Point mutants of a minibinder against a Lactobacillus pyridoxamine 5'-phosphate oxidase domain protein

The target was a Lactobacillus protein annotated as containing a putative pyridoxamine 5'-phosphate oxidase domain. The site lay mainly across its β-strands and adjoining loops, and the starting design was a 63-residue minibinder built around two helices.

Target sequence: MTSYLNDQTSNQEFLDFVVDEIHNVVVSGVTKNGLPAAQVCDMLMNKDGKLYMTTSVKNPFFASLMSQEKVLVNGYKGDGTMDSCGFSIQGKIKNLEHEYLEEVFEKNPYLYEIYEDNLEEAKQDLRILEITPIRAGFLDHRFKPAYMRSFNF

Starting binder sequence: MMSEEELWSAIMKALLEAGKKFSKVSKGGLDFDEDDEEQREAWEELQEAAKEAAEFFEELFDD

Co-folded model of the target and the binder:
Amino acid sequence: MTSYLNDQTSNQEFLDFVVDEIHNVVVSGVTKNGLPAAQVCDMLMNKDGKLYMTTSVKNPFFASLMSQEKVLVNGYKGDGTMDSCGFSIQGKIKNLEHEYLEEVFEKNPYLYEIYEDNLEEAKQDLRILEITPIRAGFLDHRFKPAYMRSFNF
Amino acid sequence: MMSEEELWSAIMKALLEAGKKFSKVSKGGLDFDEDDEEQREAWEELQEAAKEAAEFFEELFDD
Repeated sequence: MTSYLNDQTSNQEFLDFVVDEIHNVVVSGVTKNGLPAAQVCDMLMNKDGKLYMTTSVKNPFFASLMSQEKVLVNGYKGDGTMDSCGFSIQGKIKNLEHEYLEEVFEKNPYLYEIYEDNLEEAKQDLRILEITPIRAGFLDHRFKPAYMRSFNF
Repeated sequence: MMSEEELWSAIMKALLEAGKKFSKVSKGGLDFDEDDEEQREAWEELQEAAKEAAEFFEELFDD
């Protein structure tokens, strides 16, 4: 039951769609000549027009992301047929250490279930990464012809 | 000539498939164990798909 976006959809509404309706995304390093770095992540929060995720400092992906200032976020709903939609967001990523960690967990209570007995240790290793969107594209195959829209932030 | 929509859809579909494969072998993508051979292979496939997606985005939206 995925929402329909249209020409009236605001930047904030699009980012809420990404967090609330897609949620599970691929975040990758945007490089012209380097090795790719990518991981499936949850987009955990939209706060004041910025997106938030976590990863562990022990994950090689963290080091890869920190070597890159720009990232690409891609999400997809459907099976790649006529009832699917997807997006790409180009953004800049920044390590906020542990800022907003409690708010992120409060908005995503399933995170408490994942870590259970290791919660305090896990929180020490997690970093909050802030993604500031620059540009985005949205494509919706549920329309014929497909609905396509760009966002600039 | 393939349309921009068709190209983007093909790239997103490939990325989704690679992401699903990686999520399956990495227990939902929340942890990565580089010592697990199956996770490493799925990671490499995902990295290649992400590279293609990044190149296409630059081509489509780069001024």

The binder's first helix lay along target Val26, Asn74, Tyr76, Ser88 and Leu139. Its second helix and tail ran from target Pro36 and Ala38 to Gln90, Arg135 and Met148. All structures and binding effects described here were computed, and none should be read as an experimental finding. Mutations refer to the binder, and each mutant was made from, and compared with, the running best.

1. L46W replaced a leucine in the second helix that rested against target Ala38. With this mutation, the complex was predicted to form less readily. No reliable binding arrangement emerged, so new contacts could not be assigned. The large, rigid indole may have needed more room than this part of the target allowed. The starting design remained the running best.

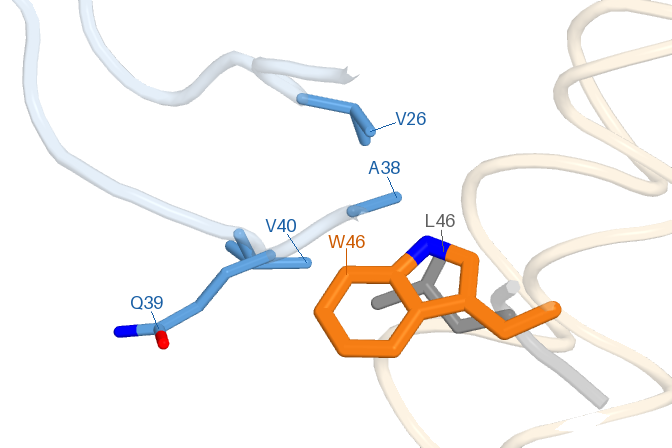
L46W near target Val26, Ala38, Gln39 and Val40, with the old side chain in gray, the new one in orange and target residues in blue. Throughout, dashed lines are the polar contacts of just the one model drawn; the description keeps to bonds found in a majority of the models.

2. D62L changed a tail aspartate that only grazed target Arg135. Introducing it brought no appreciable shift in predicted binding. Leu62 lay against Arg135, but hydrogen bonds were lost between binder Glu58 and target Gln90, and between the backbone of binder Phe61 and Arg135. The added nonpolar contact and the lost polar ones may have cancelled out. The mutation was not kept.

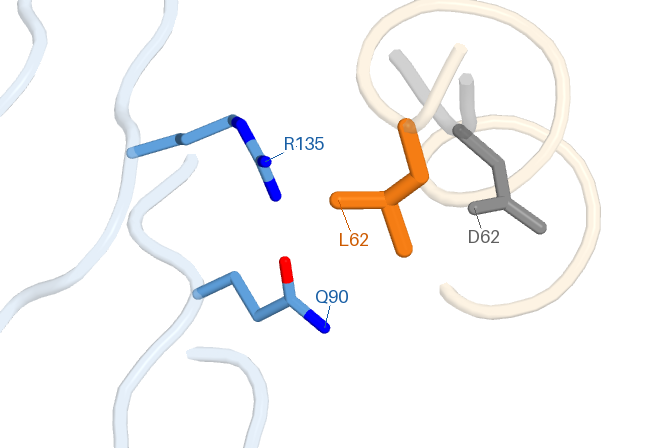
D62L shown with target Gln90 and Arg135.

3. L46F placed a phenyl ring where the leucine met target Ala38. Relative to the running best, modelled binding deteriorated. The mutant could not be placed on the target with confidence. Phenylalanine is smaller than tryptophan but still broader and less adaptable than leucine, so shape seemed a likelier problem than hydrophobicity. Leu46 was retained.

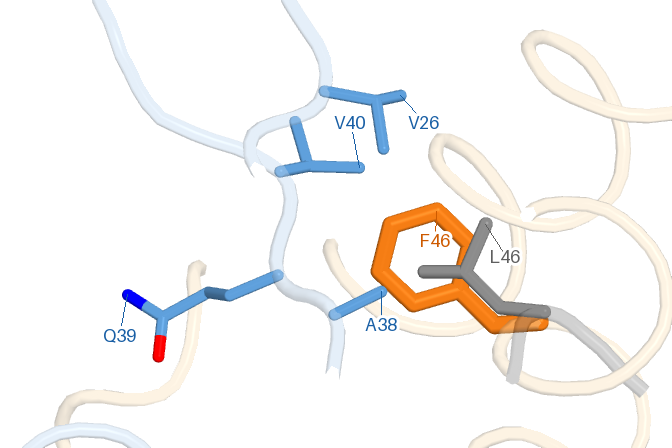
L46F beside target Val26, Ala38, Gln39 and Val40.

4. L15F enlarged a leucine of the first helix that sat against target Val26 and Asn74. This mutant was predicted to bind the target worse. Its position on the target was uncertain, leaving no contacts to interpret. A ring may have crowded the space between the helix and the target's strands, and the mutation was dropped.

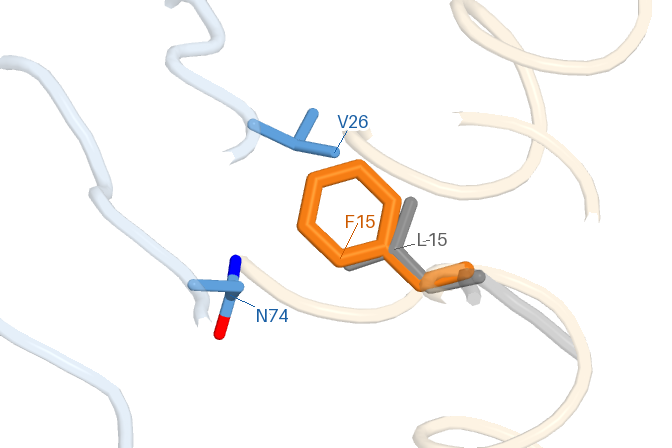
L15F, with the mutant laid onto the earlier design's pose, near target Val26 and Asn74.

5. L16F made the same exchange at the next residue, where the leucine touched target Tyr76. The mutant seemed, by prediction, to bind about as strongly as the running best. Phe16 spread over target Val25, Val26, Asn74, Gly75 and Tyr76. However, binder Trp8 lost contact with target Gly137 and Phe138, and binder Ser9 lost its hydrogen bond to target His141. The ring apparently fitted at the expense of contacts earlier in the helix, and it was not carried forward.

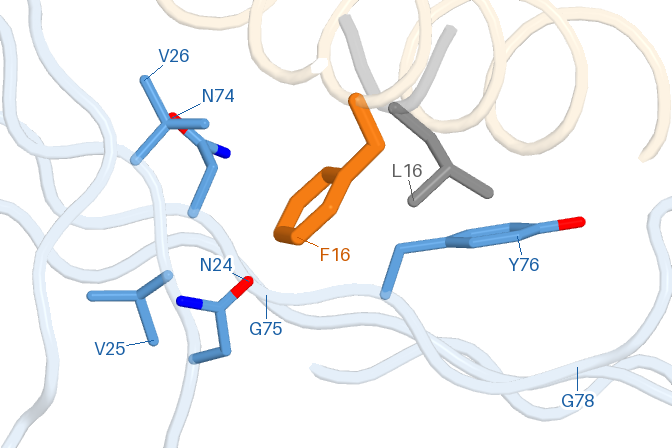
L16F among target residues including Val25, Val26, Asn74, Gly75 and Tyr76.

6. W8V altered a tryptophan in the first helix that covered target Gly86, Phe87, Gly137, Phe138 and Leu139 and formed a hydrogen bond to Ser88. With valine present, the binder's hold was expected to loosen. No dependable complex was obtained. Valine is short, has no side-chain hydrogen-bonding group and suits helices less well, so it probably could not replace the ring's reach or polarity. The running best was unchanged.

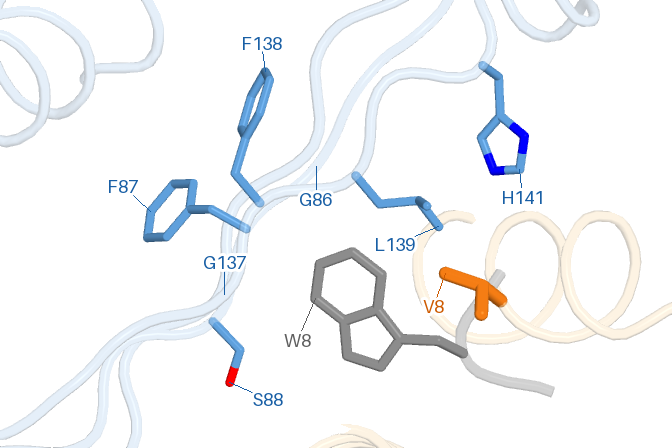
W8V with target Gly86, Phe87, Ser88, Gly137, Phe138, Leu139 and His141.

7. E5K reversed the charge of a residue near the start of the first helix that contacted target Leu139. The complex was predicted to form more readily. Lys5 still met Leu139, also reached target Met148, and made a backbone hydrogen bond to target His141. Farther away, binder Leu16 gained contact with target Val25, binder Leu30 met target Lys58, and the backbone of binder Gly28 bonded to target Asn59. Binder Trp8 lost touch with target Gly137 and Phe138, and binder Ser9 no longer nestled against His141. No salt bridge appeared, so the gain may have come from removing the carboxylate near hydrophobic residues and letting the binder settle differently. E5K became the running best.

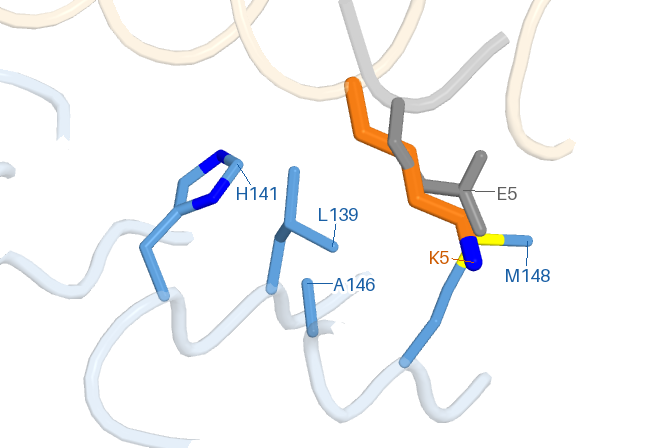
E5K next to target Leu139, His141, Ala146 and Met148.

8. F32Y added a hydroxyl to a phenylalanine in the loop between the helices, which had no persistent contact with the target. Introducing it led to a large decline in predicted binding, and no trustworthy placement was found. The contacts did not explain this. One possibility was that the hydroxyl disturbed the binder's own loop. Phe32 was kept.

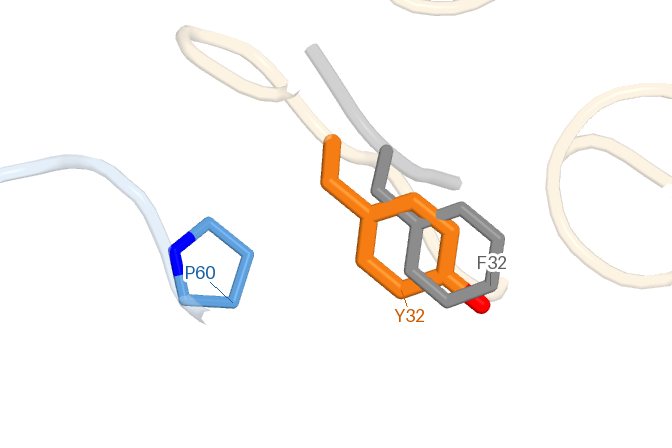
F32Y shown with target Pro60.

9. W43H exchanged a tryptophan of the second helix that only brushed target Pro36. Relative to the running best, modelled binding improved greatly. His43 made no lasting contact with the target, and no other contacts were seen to change, so the interface offered no direct explanation. A smaller, more polar ring may have suited the edge of the site or the binder's own fold. E5K/W43H became the running best.

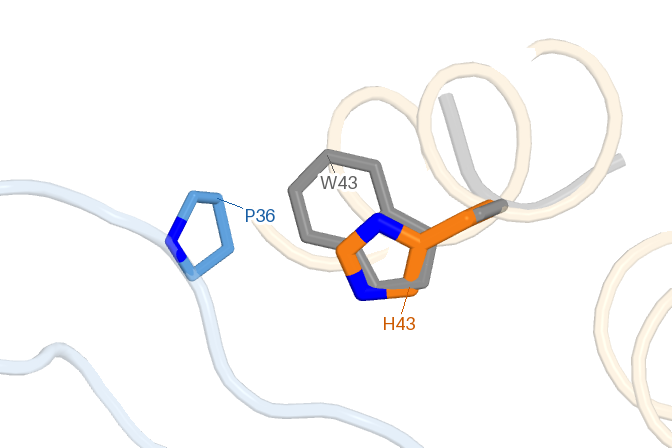
W43H shown with target Pro36.

10. F61E put an acidic residue in place of the tail phenylalanine, which by then lay against target Gly137, Phe138 and Met148. This mutant was predicted to bind far worse. It adopted no well-defined position on the target. A carboxylate is costly to strip of water and was probably a poor partner for this largely nonpolar patch, despite the nearby target Arg135. The mutation was discarded.

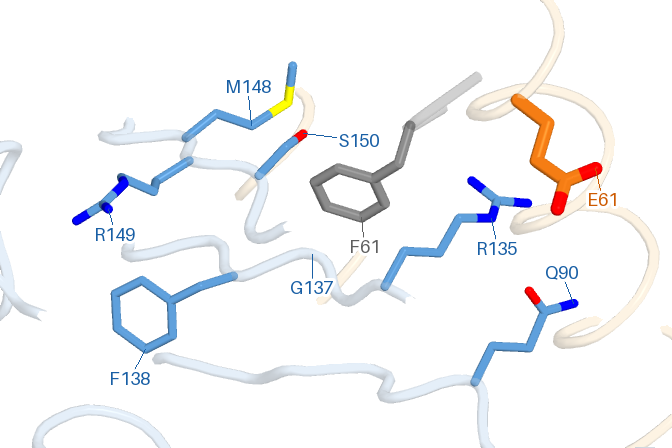
F61E, with the mutant laid onto the earlier design's pose, near target residues including Arg135, Gly137, Phe138 and Met148.

11. K5P replaced the lysine that touched target Leu139 and Met148 and bonded through its backbone to His141. The mutant appeared in the model to bind about as strongly as the running best. Pro5 preserved all these interactions, while binder Trp8 gained contact with target Ser88 and Gly137, and binder Gln47 with target Leu35. Proline is often tolerated in the first turn of a helix, and its success in matching lysine suggested that the earlier gain did not require a positive charge. Lys5 stayed in the running best.

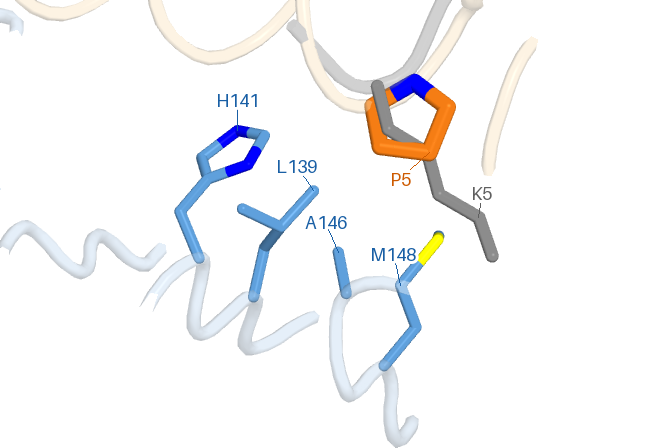
K5P beside target Leu139, His141, Ala146 and Met148.

12. F61L substituted an aliphatic side chain for the ring that met target Gly137, Phe138 and Met148. With leucine present, the binder's hold was predicted to loosen greatly. Leu61 lay against target Gln90 and Arg135 instead. Binder Trp8 picked up target Ser88 and Gly137, but binder Met12 and Lys13 lost target Tyr76, and binder Leu16 lost target Val26. Taken with F61E, this suggested that hydrophobicity alone was insufficient and that the broad, flat ring helped seat the whole binder. Phe61 was retained.

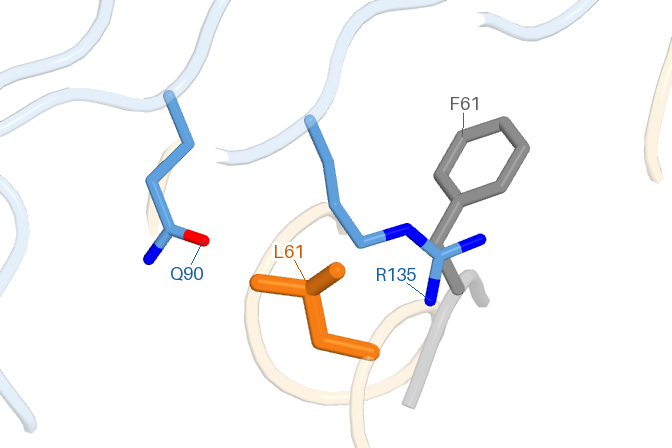
F61L, with the old binder laid onto the new pose, near target Gln90 and Arg135.

13. W8Y changed the tryptophan that, in the running best, contacted target Gly86, Phe87 and Leu139. The complex was expected to form more readily. Tyr8 kept the Leu139 contact and formed hydrogen bonds to the target backbone at Phe87 and Ser88, as well as to the Ser88 side chain. Binder Glu6 lost its contact with target His141. Unlike valine, tyrosine offered both a ring and a distant hydroxyl able to donate and accept hydrogen bonds, which probably suited the polar groups of this strand. E5K/W8Y/W43H became the running best.

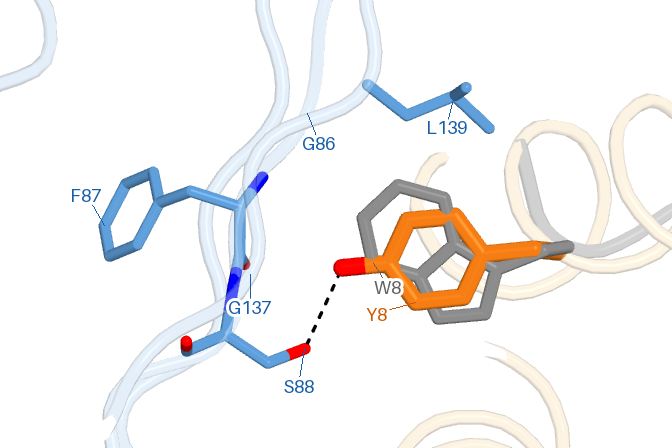
W8Y with target Gly86, Phe87, Ser88, Gly137 and Leu139.

14. L46F was tested on this new background, in which the leucine still rested against target Ala38. Introducing it brought a decline in predicted binding. This time the contacts could be read, and Phe46 touched target Val26, Ala38 and Gln39. Binder Glu6 regained target His141 and the backbone of binder Gly28 bonded to Gln39, but binder Phe22 lost its contact with Gln39. The ring may have displaced its neighbours, consistent with the earlier aromatic mutants at this position. Leu46 was again kept.

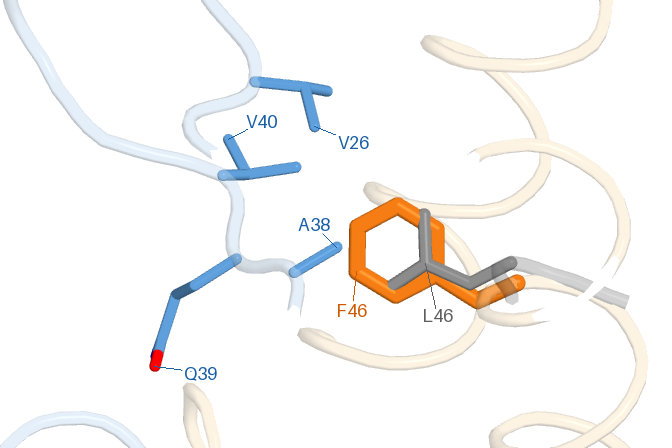
L46F on the later background, with target Val26, Ala38, Gln39 and Val40.

15. F57I replaced a phenylalanine late in the second helix that spanned target Leu72, Ser88, Gln90, Arg135 and Ala136. Relative to the running best, computed binding deteriorated sharply. Ile57 reached only Leu72 and Ser88. The salt bridge from binder Glu58 to target Arg135 disappeared, as did the contacts of binder Glu6 with target Met82 and binder Phe22 with target Gln39. The shorter, branched side chain probably could not bridge neighbouring strands as the ring had. It was not adopted.

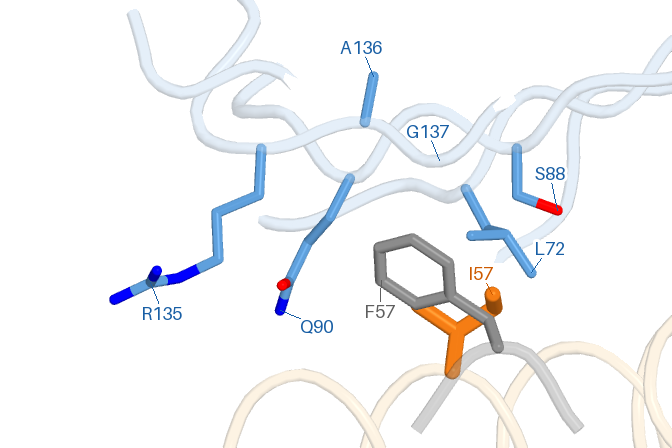
F57I among target Leu72, Ser88, Gln90, Arg135, Ala136 and Gly137.

16. L60P altered the leucine at the end of the second helix, which contacted target Met148. This mutant was predicted to bind far worse, and no credible bound arrangement was obtained. Proline lacks the amide hydrogen needed to continue a helix, so here, unlike at position 5, it probably distorted the backbone. That could have displaced binder Phe57 and Phe61 as well as removing the leucine contact. The running best was unchanged.

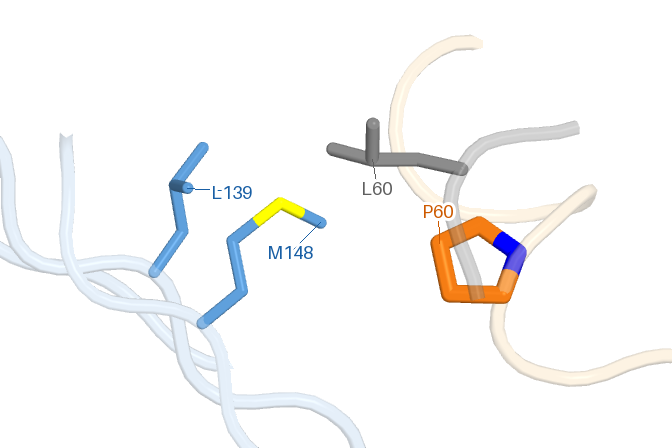
L60P near target Leu139 and Met148.

The best design overall was E5K/W8Y/W43H. It was predicted to bind far better than the starting design, and its interface was modelled with confidence.

Final binder sequence: MMSEKELYSAIMKALLEAGKKFSKVSKGGLDFDEDDEEQREAHEELQEAAKEAAEFFEELFDD

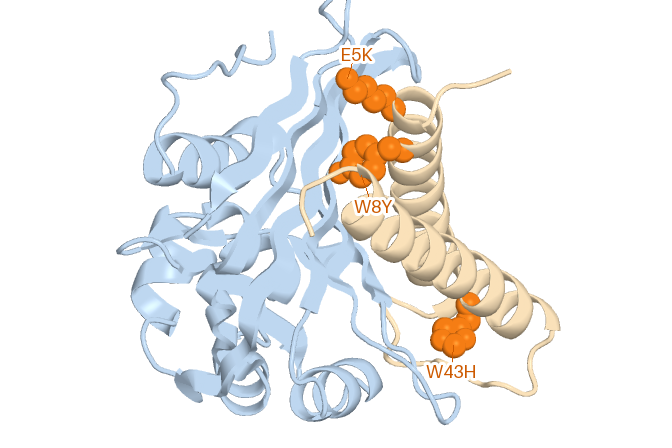
The whole final complex, with the target in pale blue, the binder in pale orange and the side chains that differ from the start as orange spheres.

The predictions favored a binder anchored by aromatic side chains on the target's strands. Position 8 did best with tyrosine, which hydrogen-bonded to target Phe87 and Ser88 while touching Leu139. Phenylalanine was preferred at position 57, spanning target Leu72 to Arg135, and at position 61, against target Gly137, Phe138 and Met148. Leucine was favored at position 15, against target Val26 and Asn74, at position 46, against Ala38, and at position 60, against Met148. Position 16, near target Tyr76, accepted leucine or phenylalanine, and position 5 did better with lysine or proline than with glutamate. Away from the main contacts, histidine at position 43 and phenylalanine at position 32 were preferred, for reasons that remained unclear.

The predictions weighed against aromatic rings at positions 15 and 46, smaller aliphatic replacements at 8, 57 and 61, an acid at 61, proline at 60 and tyrosine at 32. Extra local contact was not in itself an advantage, and the modelled site favored side chains that fitted without disturbing the rest of the interface.